# Side-chain swaps in an antibody against a Kocuria zinc-finger protein

The starting design is an antibody Fv whose heavy chain (HC) and light chain (LC) both rest against a transcription factor zinc-finger domain-containing protein from Kocuria, possibly just one domain of it. All structures and binding changes here are predictions of a computational model, not observations.

Target sequence: MNPDECPACDTGVLATWQVNATNETIRVCDECDGVWEATDELPGPPLTTIEQFLLLRSRPPLWSELHRLDEAPAS

Starting design: VH: EVQLVQSGAEVKEPGSSVKVSCKASGGTFSNYYISWVRQAPGQGLEWMGVILPIRGTANYAQKFQGRVTITADESTTTVYMELSSLRSDDTALYYCARNPPPSLSGGRNKPYDAPWGQGTLVTVSS VL: AIRMTQSPSSLSASVGDRVTITCRASQSIYSFLNWYQQKPGKAPKVLIYGASNLQSGVPSRFSGSGSGTDFTLTISRLQPEDFATYYCQQDYLLPLSFGGGTKVEIK

Here is the predicted structure of the unmutated complex.
């Protein structure tokens, strides 16, 4: 419970995603869009937002650029 | 509230280099990217490049590739833009700017500040 | 790079007029479009982000609409302080790019 709580906004939950183009594994908050890389310490500030993270990898800032790795919501 | 304060105006000779500073204060710095944008007299806005300070990762518009270097110093919360091989058509007002808030998840807890620096006039004598 | 075509390049209007400025992208940018206002001698400021979201402190007479390639900034009742140059800007892909600007002048 507490390990998945977003340390930046206190209201969101971190989920684990993989970047389709690069295969990087990241954690993303579902409320503030904060991104932590696998090596980033928690609790701590996010590296950046998912939009900026994708842009700097020359990818559009779209959820379709990622797929979820942890327990995905039922489809 | 984040504020961006830039270094003062410069007059340069053709062929020289200029390094403009952009100091952030009053908020988070390292995890939002900062763009550099210039505006020649009477002209529109021209994007030059961007940096993410926490990683020092920069990306440049192709027009400036090879002449521009953007760096960050986290200890002083300052971003630098250096433009080399100056020409008279590099005379412009140079701005640093933080990008607008991200919007993918609806963004209620996201920062809304997207400040611009006051601008630094660089004049290249002809 | 994504080209942003802004029109008109200038317009003349009276206080109280409804003003519409358009911005067209060379490919779909979804809703990753920002609008800026710049007054003479000042740095630009954000009016609208994400095509339609009003920045804090910006009067409600400003509104943005559109998605994909065609975007509109509307000022419903032009005020004296609104005479300025307006720019659209995409943040969908690097390199970022601005429209050419629209100067709104007193008629």
């Amino acid at each position: 419970m507490n390990p998945d709580e977003c340390p930046a906004c206190d209201t969101g939950v971190l989920a684990t995603w993989q970047v389709n183009a690069t295969n990087e594994t990241i954690r993303v908050c579902d409320e503030c869009d904060g991104v932590w890389e696998a090596t980033d310490e928690l609790p701590g500030p996010p590296l950046t937002t998912i939009e900026q993270f994708l842009l700097l990898r020359s990818r559009p800032p779209l959820w379709s650029e990622l797929h979820r790795l942890d327990e995905a919501p039922a489809s | 509230e984040v504020q961006l304060v830039q270094s003062g105006a410069e007059v340069k000779e053709p062929g020289s280099s200029v390094k403009v500073s952009c100091k952030a204060s009053g908020g988070t710095f390292s995890n939002y990217y900062i763009s550099w944008v210039r505006q020649a007299p009477g002209q529109g806005l021209e994007w030059m490049g961007v940096i993410l300070p926490i990683r020092g990762t920069a990306n440049y518009a192709q027009k400036f590739q090879g002449r521009v270097t953007i760096t960050a110093d986290e200890s002083t919360t300052t971003v630098y833009m250096e433009l080399s091989s100056l020409r008279s058509d590099d005379t412009a007002l140079y701005y640093c700017a933080r990008n607008p808030p991200p919007s993918l998840s609806g963004g209620r807890n996201k920062p809304y500040d997207a400040p611009w620096g006051q601008g630094t006039l660089v004049t290249v004598s002809s | 790079a994504i080209r942003m075509t802004q029109s008109p390049s200038s317009l003349s209007a009276s206080v109280g007029d409804r003003v519409t400025i358009t911005c067209r992208a060379s490919q779909s940018i979804y809703s990753f479009l920002n609008w800026y206002q710049q007054k003479p001698g000042k740095a630009p400021k954000v009016l609208i982000y994400g095509a339609s979201n009003l920045q804090s402190g910006v009067p409600s007479r400003f509104s943005g609409s559109g998605s994909g390639t065609d975007f509109t900034l509307t000022i419903s009742r032009l005020q004296p302080e609104d005479f300025a140059t307006y720019y659209c800007q995409q943040d969908y892909l690097l390199p970022l790019s601005f429209g050419g600007g629209t100067k709104v002048e007193i008629k």

Numbering is sequential along each chain. Binder residues carry HC or LC, and unlabelled residues belong to the target.

HC CDR1 and CDR2 cover the stretch from P46 to L56 and reach the acidic E37 and D40. HC CDR3 lies by D33, E51 and W63, while the LC meets L55, L56 and the loop from R59 to L62. Each design is compared with the baseline, the best so far.

## HC R to Y at position 55

HC R55 forms salt bridges with E37 and D40 and leans on L47. With tyrosine, the binder is predicted to be far looser than the baseline. The model finds no reliable placement, plausibly because a neutral ring cannot pair with the acids.

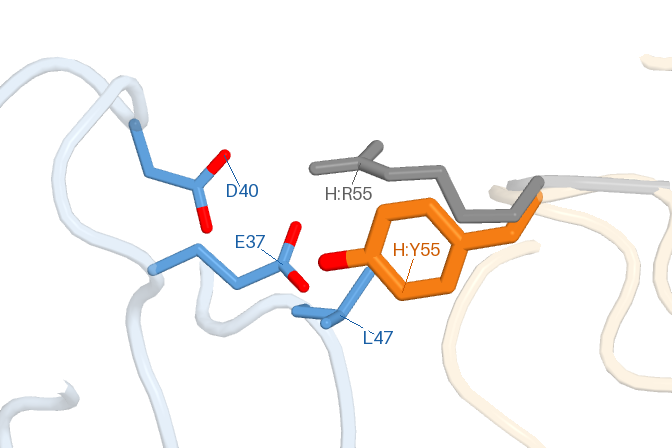
HC R to Y at position 55, overlaid on the earlier pose near E37, D40 and L47, with the old side chain gray, the new orange and the target blue. The close-ups each come from a single predicted structure, whose polar contacts are dashed; a bond that most other predictions lack is treated as absent in the text.

## HC N to S at position 31 and LC L to Q at position 93

HC N31 touches L47 and hydrogen-bonds to the P46 backbone and, through its own backbone, to T48. LC L93 lies against R59 and P60. Were the binder to take both swaps, the expected result would be weaker binding. The pose is uncertain, and this design cannot separate their effects.

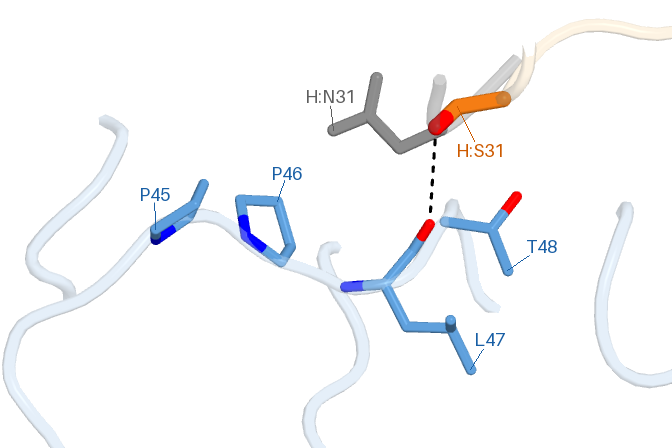
HC N to S at position 31, beside P45 through T48.

## HC L to P at position 104

HC L104 nestles among E51, P61 and W63, with a backbone hydrogen bond to E51. Per the model, proline probably lowers affinity sharply. No dependable pose emerges; proline's constrained backbone may distort the loop.

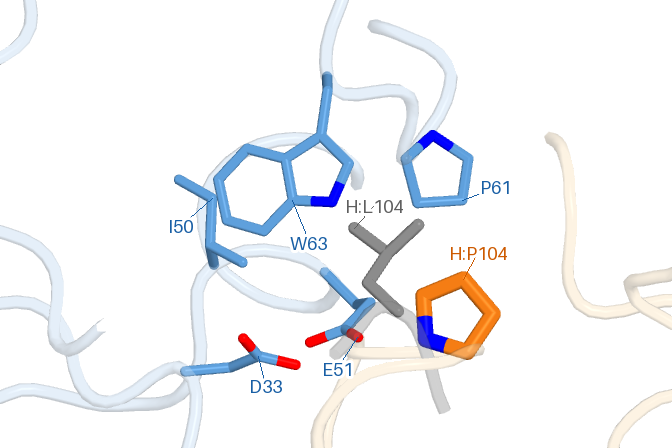
HC L to P at position 104, overlaid on the earlier pose near E51, P61 and W63.

## HC Y to L at position 33

HC Y33 contacts Q52 and L55, with a backbone hydrogen bond to Q52. Leucine is predicted to be favorable and enters the baseline. It keeps the Q52 interactions and trades L55 for L56, suggesting that this leucine-rich helix face prefers a fully nonpolar side chain.

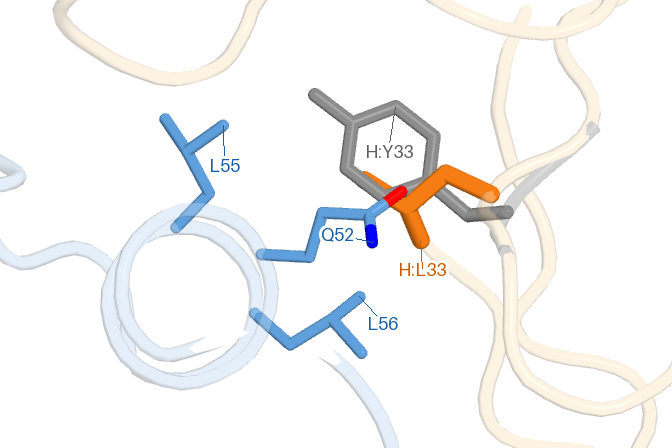
HC Y to L at position 33, with Q52, L55 and L56.

## HC L to I at position 104

HC L104 still sits among E51, P61 and W63. The isoleucine mutant is expected to bind about as well as the baseline, which stays. It gives up those contacts, including the E51 backbone bond, and touches L62. The site seems to accept another aliphatic side chain without requiring that bond.

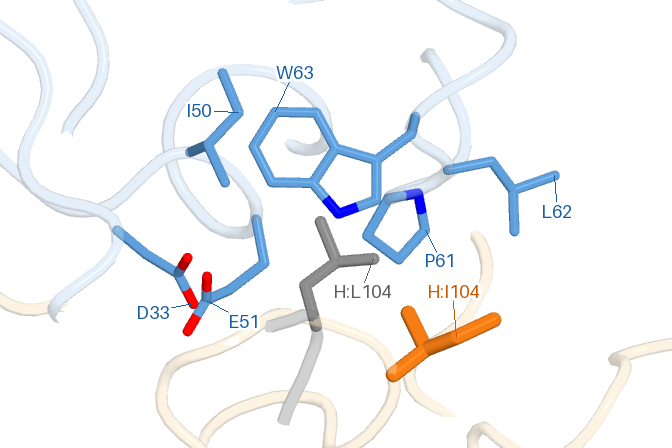
HC L to I at position 104, with E51, P61, L62 and W63.

## LC L to V at position 93

LC L93 spans R59 and P60. If valine is introduced, the predicted verdict is impaired binding. It retains only P60, probably being too short for R59. Elsewhere, LC Y92 loses L62, and HC S105 exchanges its hydrogen bond to D33 for a backbone bond to W63.

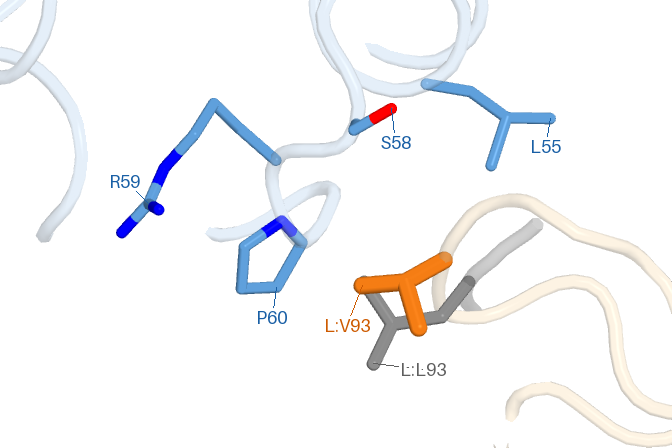
LC L to V at position 93, near R59 and P60.

## LC D to F at position 91

LC D91 only grazes L55 and P61. Phenylalanine is predicted to bind more tightly and joins the baseline. It too only grazes them, so direct contact does not explain the gain, though removing a charge beside nonpolar residues may help. Meanwhile, HC P101 replaces HC P102 against E51, and HC S103 gains a hydrogen bond to D33.

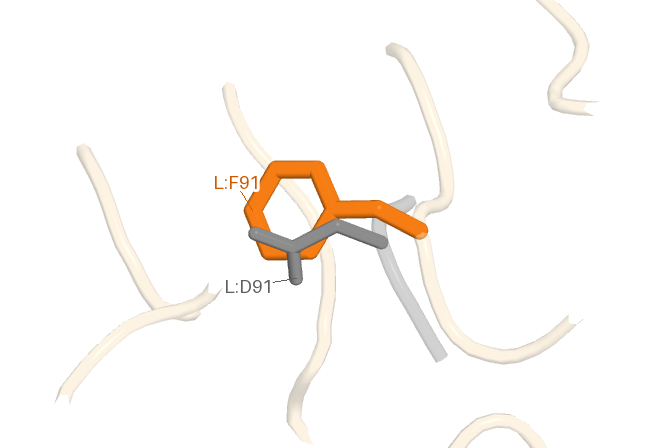
LC D to F at position 91, with no target residue close enough to draw.

## HC N to Y at position 31

In this baseline, HC N31 holds T48 through a backbone hydrogen bond. With tyrosine, the model expects a loss of binding. The bond survives and the ring reaches P45, so the contacts leave the decline unexplained.

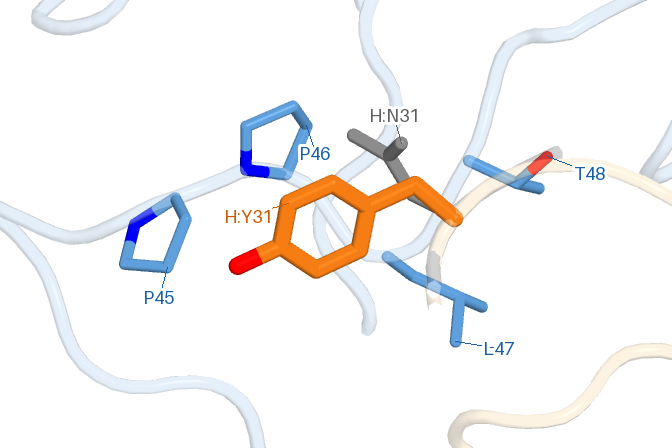
HC N to Y at position 31, beside P45 through T48.

## HC N to H at position 31

The swap again starts from HC N31 and its bond to T48. Per the model, histidine leaves affinity about the same, and it is not kept. It preserves that bond, touches P45 and L47, and hydrogen-bonds to the P46 and L47 backbones. HC I54 loses L47, however, which may offset these additions.

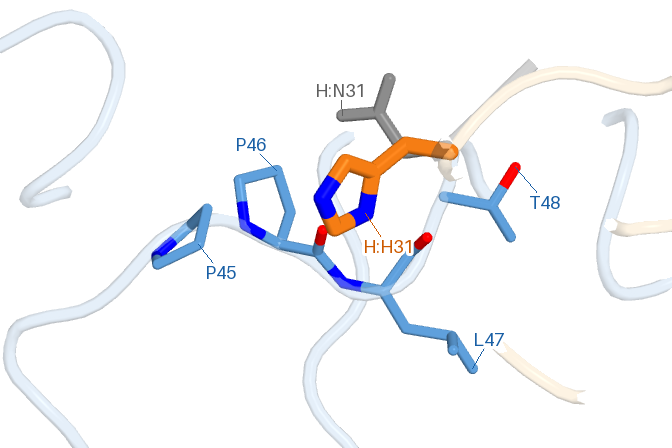
HC N to H at position 31, beside P45 through T48.

## HC N to K at position 109

HC N109 has no lasting target contact. Lysine has essentially no predicted effect, so the baseline stands. It reaches E31 without forming a salt bridge. HC S103 gains a backbone bond to E51 and HC L104 meets I50, but HC S105 loses its bond to the E31 backbone, perhaps an even trade.

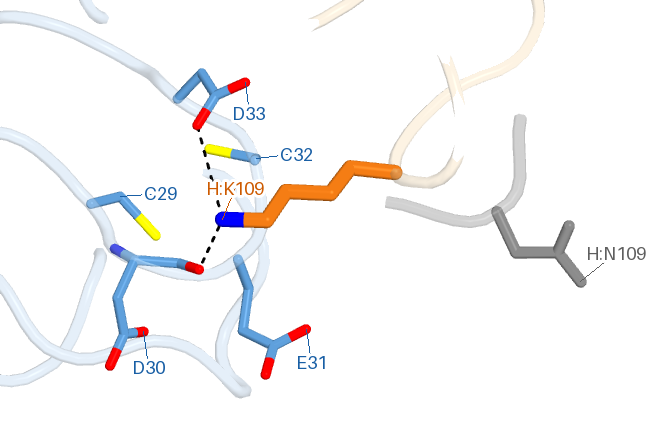
HC N to K at position 109, near C29 through D33, with the old binder overlaid on the new pose.

## HC R to E at position 108

HC R108 just brushes E31. The glutamate mutant is expected to bind much as the baseline does, and it is set aside. It makes no sustained contact, and HC I54 loses L47. Charge apparently matters little at this peripheral position.

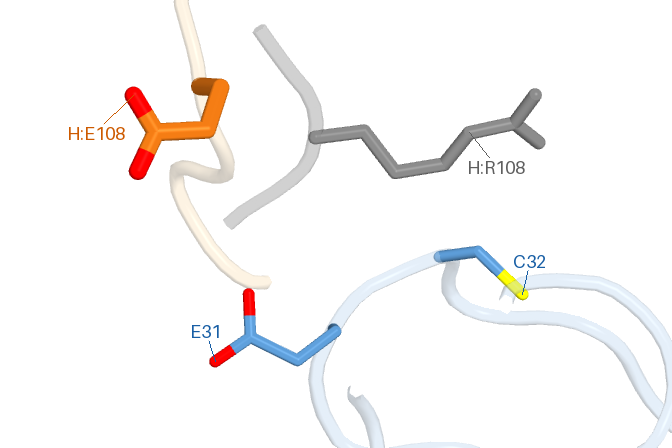
HC R to E at position 108, near E31 and C32.

## HC N to S at position 31

HC N31, bonded to T48, now changes to serine alone. The predicted verdict is little change, and asparagine stays. Serine makes backbone bonds to T48 and Q52. This tolerance points to the LC position 93 glutamine as the earlier pair's problem, although the baseline has since changed.

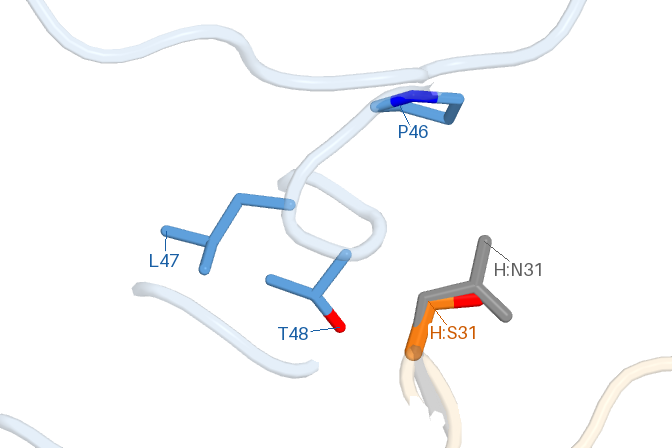
HC N to S at position 31, with P46, L47 and T48.

## HC P to F at position 102

HC P102 makes only glancing contact with E51. Phenylalanine is predicted to tighten binding and is carried forward. Its backbone hydrogen-bonds to E51, and the loop's contacts shift. HC L104 meets I50 and moves its backbone bond from E51 to W63, while HC S105 bonds to the D30 backbone. HC P101 loses E51 and HC S103 loses D33. Releasing proline's constraint may let the loop settle better.

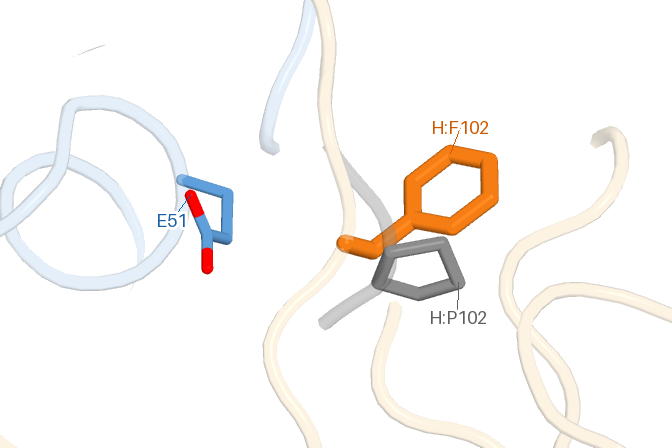
HC P to F at position 102, beside E51.

## HC L to Y at position 33 and LC Y to L at position 30

HC L33 contacts Q52 and L56, and LC Y30 rests on L62. Together, the swaps are predicted to weaken binding. HC Y33 returns from L56 to L55, LC L30 hardly reaches L62, and HC F102 loses its E51 bond. New LC contacts with E51, L55 and L56 evidently do not compensate. The result fits the earlier preference for leucine over tyrosine at HC position 33, but either swap could contribute.

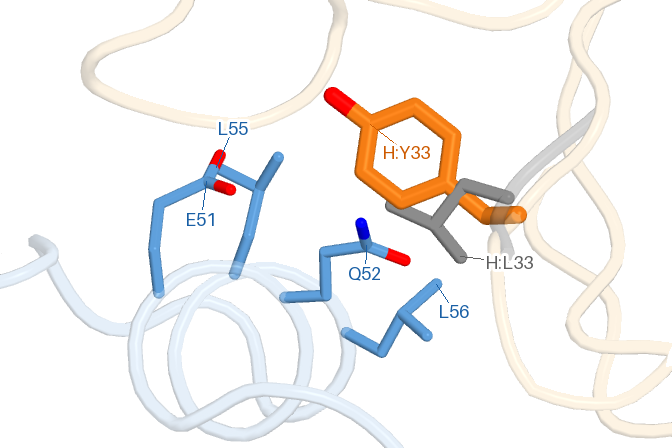
HC L to Y at position 33, with Q52, L55 and L56.

## HC R to W at position 55 and LC L to Y at position 94

HC R55 pairs with E37 and D40, while LC L94 touches L55. Per the model, these swaps probably lower affinity greatly. No trustworthy pose results. Losing the salt bridges is a likely cause, as with tyrosine at HC position 55, but the LC swap may share responsibility.

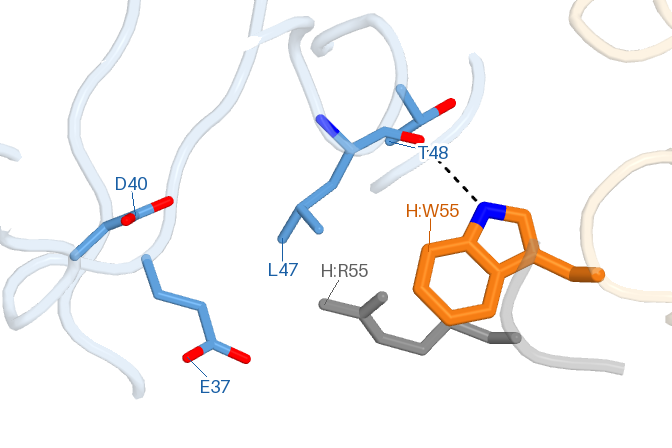
HC R to W at position 55, near E37, D40 and L47.

## HC L to F at position 33 and HC Y to P at position 112

HC L33 lies against Q52 and L56, whereas HC Y112 makes no steady contact. The pair is predicted to be favorable, and both enter the baseline. HC F33 keeps the Q52 backbone bond and covers Q52, L55 and L56. HC T57 and LC L94 also gain L56, and LC F91 meets E51. A ring without a hydroxyl may suit this helix face, but HC P112, though also without steady contact, could help by shaping the loop.

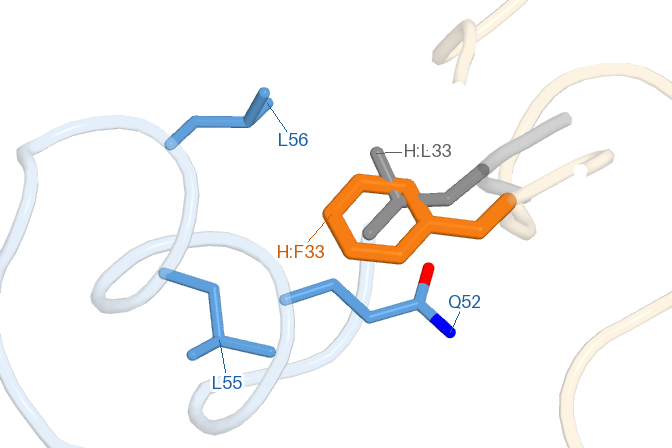
HC L to F at position 33, with Q52, L55 and L56.

## HC T to I at position 57

HC T57 touches L56. The isoleucine mutant is expected to bind about like the baseline, so threonine stays. Isoleucine only skims L56, and its extra hydrophobic bulk apparently goes unused.

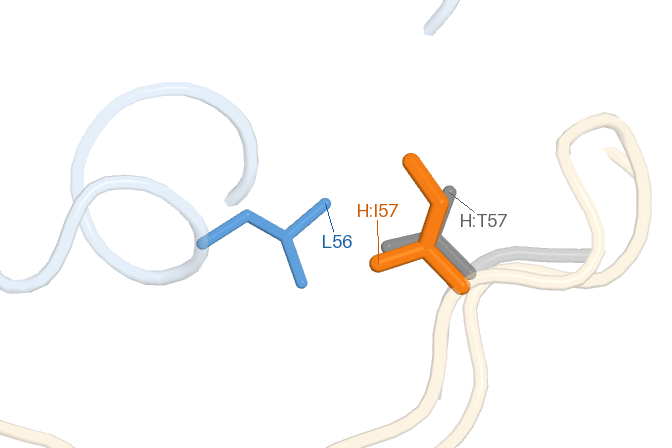
HC T to I at position 57, near L56.

## HC L to P at position 52

HC L52 bridges T48 and L56. With proline, the predicted verdict is weaker binding. It keeps only L56. Although HC Y32 gains T49, HC N31 loses its T48 bond, HC I54 loses L47, and HC R55 loses its E37 salt bridge. Proline probably disturbs the placement of CDR2.

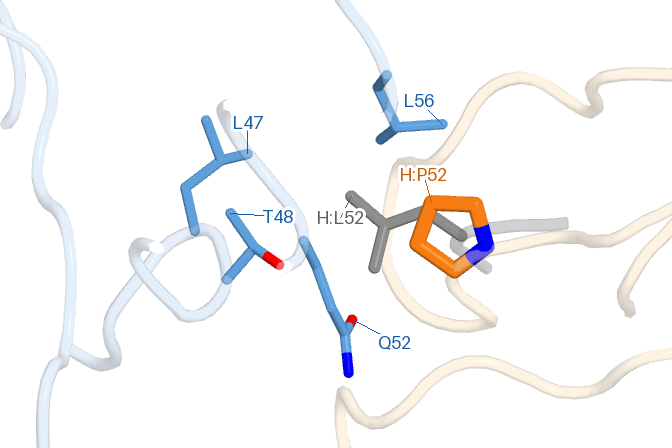
HC L to P at position 52, with L47, T48, Q52 and L56.

## The final design and what the target wants

The best design overall carries HC F33, HC F102, HC P112 and LC F91. It is predicted to bind far better than the start, with a confidently modelled interface.

Final design: VH: EVQLVQSGAEVKEPGSSVKVSCKASGGTFSNYFISWVRQAPGQGLEWMGVILPIRGTANYAQKFQGRVTITADESTTTVYMELSSLRSDDTALYYCARNPPFSLSGGRNKPPDAPWGQGTLVTVSS VL: AIRMTQSPSSLSASVGDRVTITCRASQSIYSFLNWYQQKPGKAPKVLIYGASNLQSGVPSRFSGSGSGTDFTLTISRLQPEDFATYYCQQFYLLPLSFGGGTKVEIK

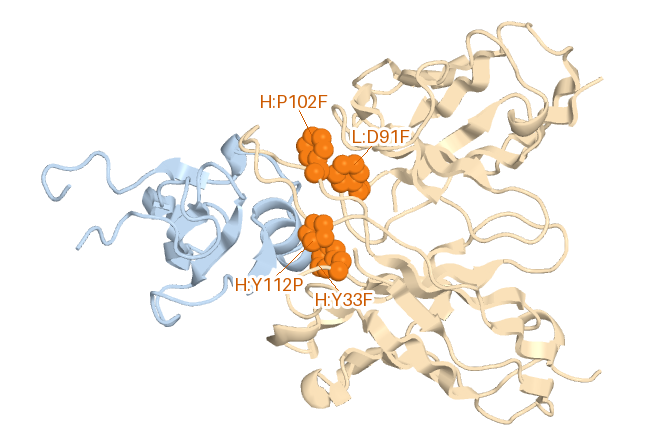
The whole final complex, with the target pale blue, the binder pale orange and the changed side chains as orange spheres.

The predictions favor arginine at HC position 55 for E37 and D40, and nonpolar cover for the helix around L55 and L56 from HC F33, HC L52 and LC L94. They favor leucine or isoleucine at HC position 104, near P61 to W63, with HC S105 hydrogen-bonding around D30 to D33. Along R59 to L62, they support keeping LC L93 at its full length, beside the aromatic LC Y30, F32 and Y92.

Phenylalanine is preferred to the original residue at LC position 91 and HC position 102, possibly for indirect reasons. HC position 31 accepts asparagine, serine or histidine, and the swaps tried at HC positions 57, 108 and 109 make little predicted difference. The model argues against aromatic replacements for HC R55, proline at HC positions 52 and 104, tyrosine at HC position 31, and valine at LC position 93.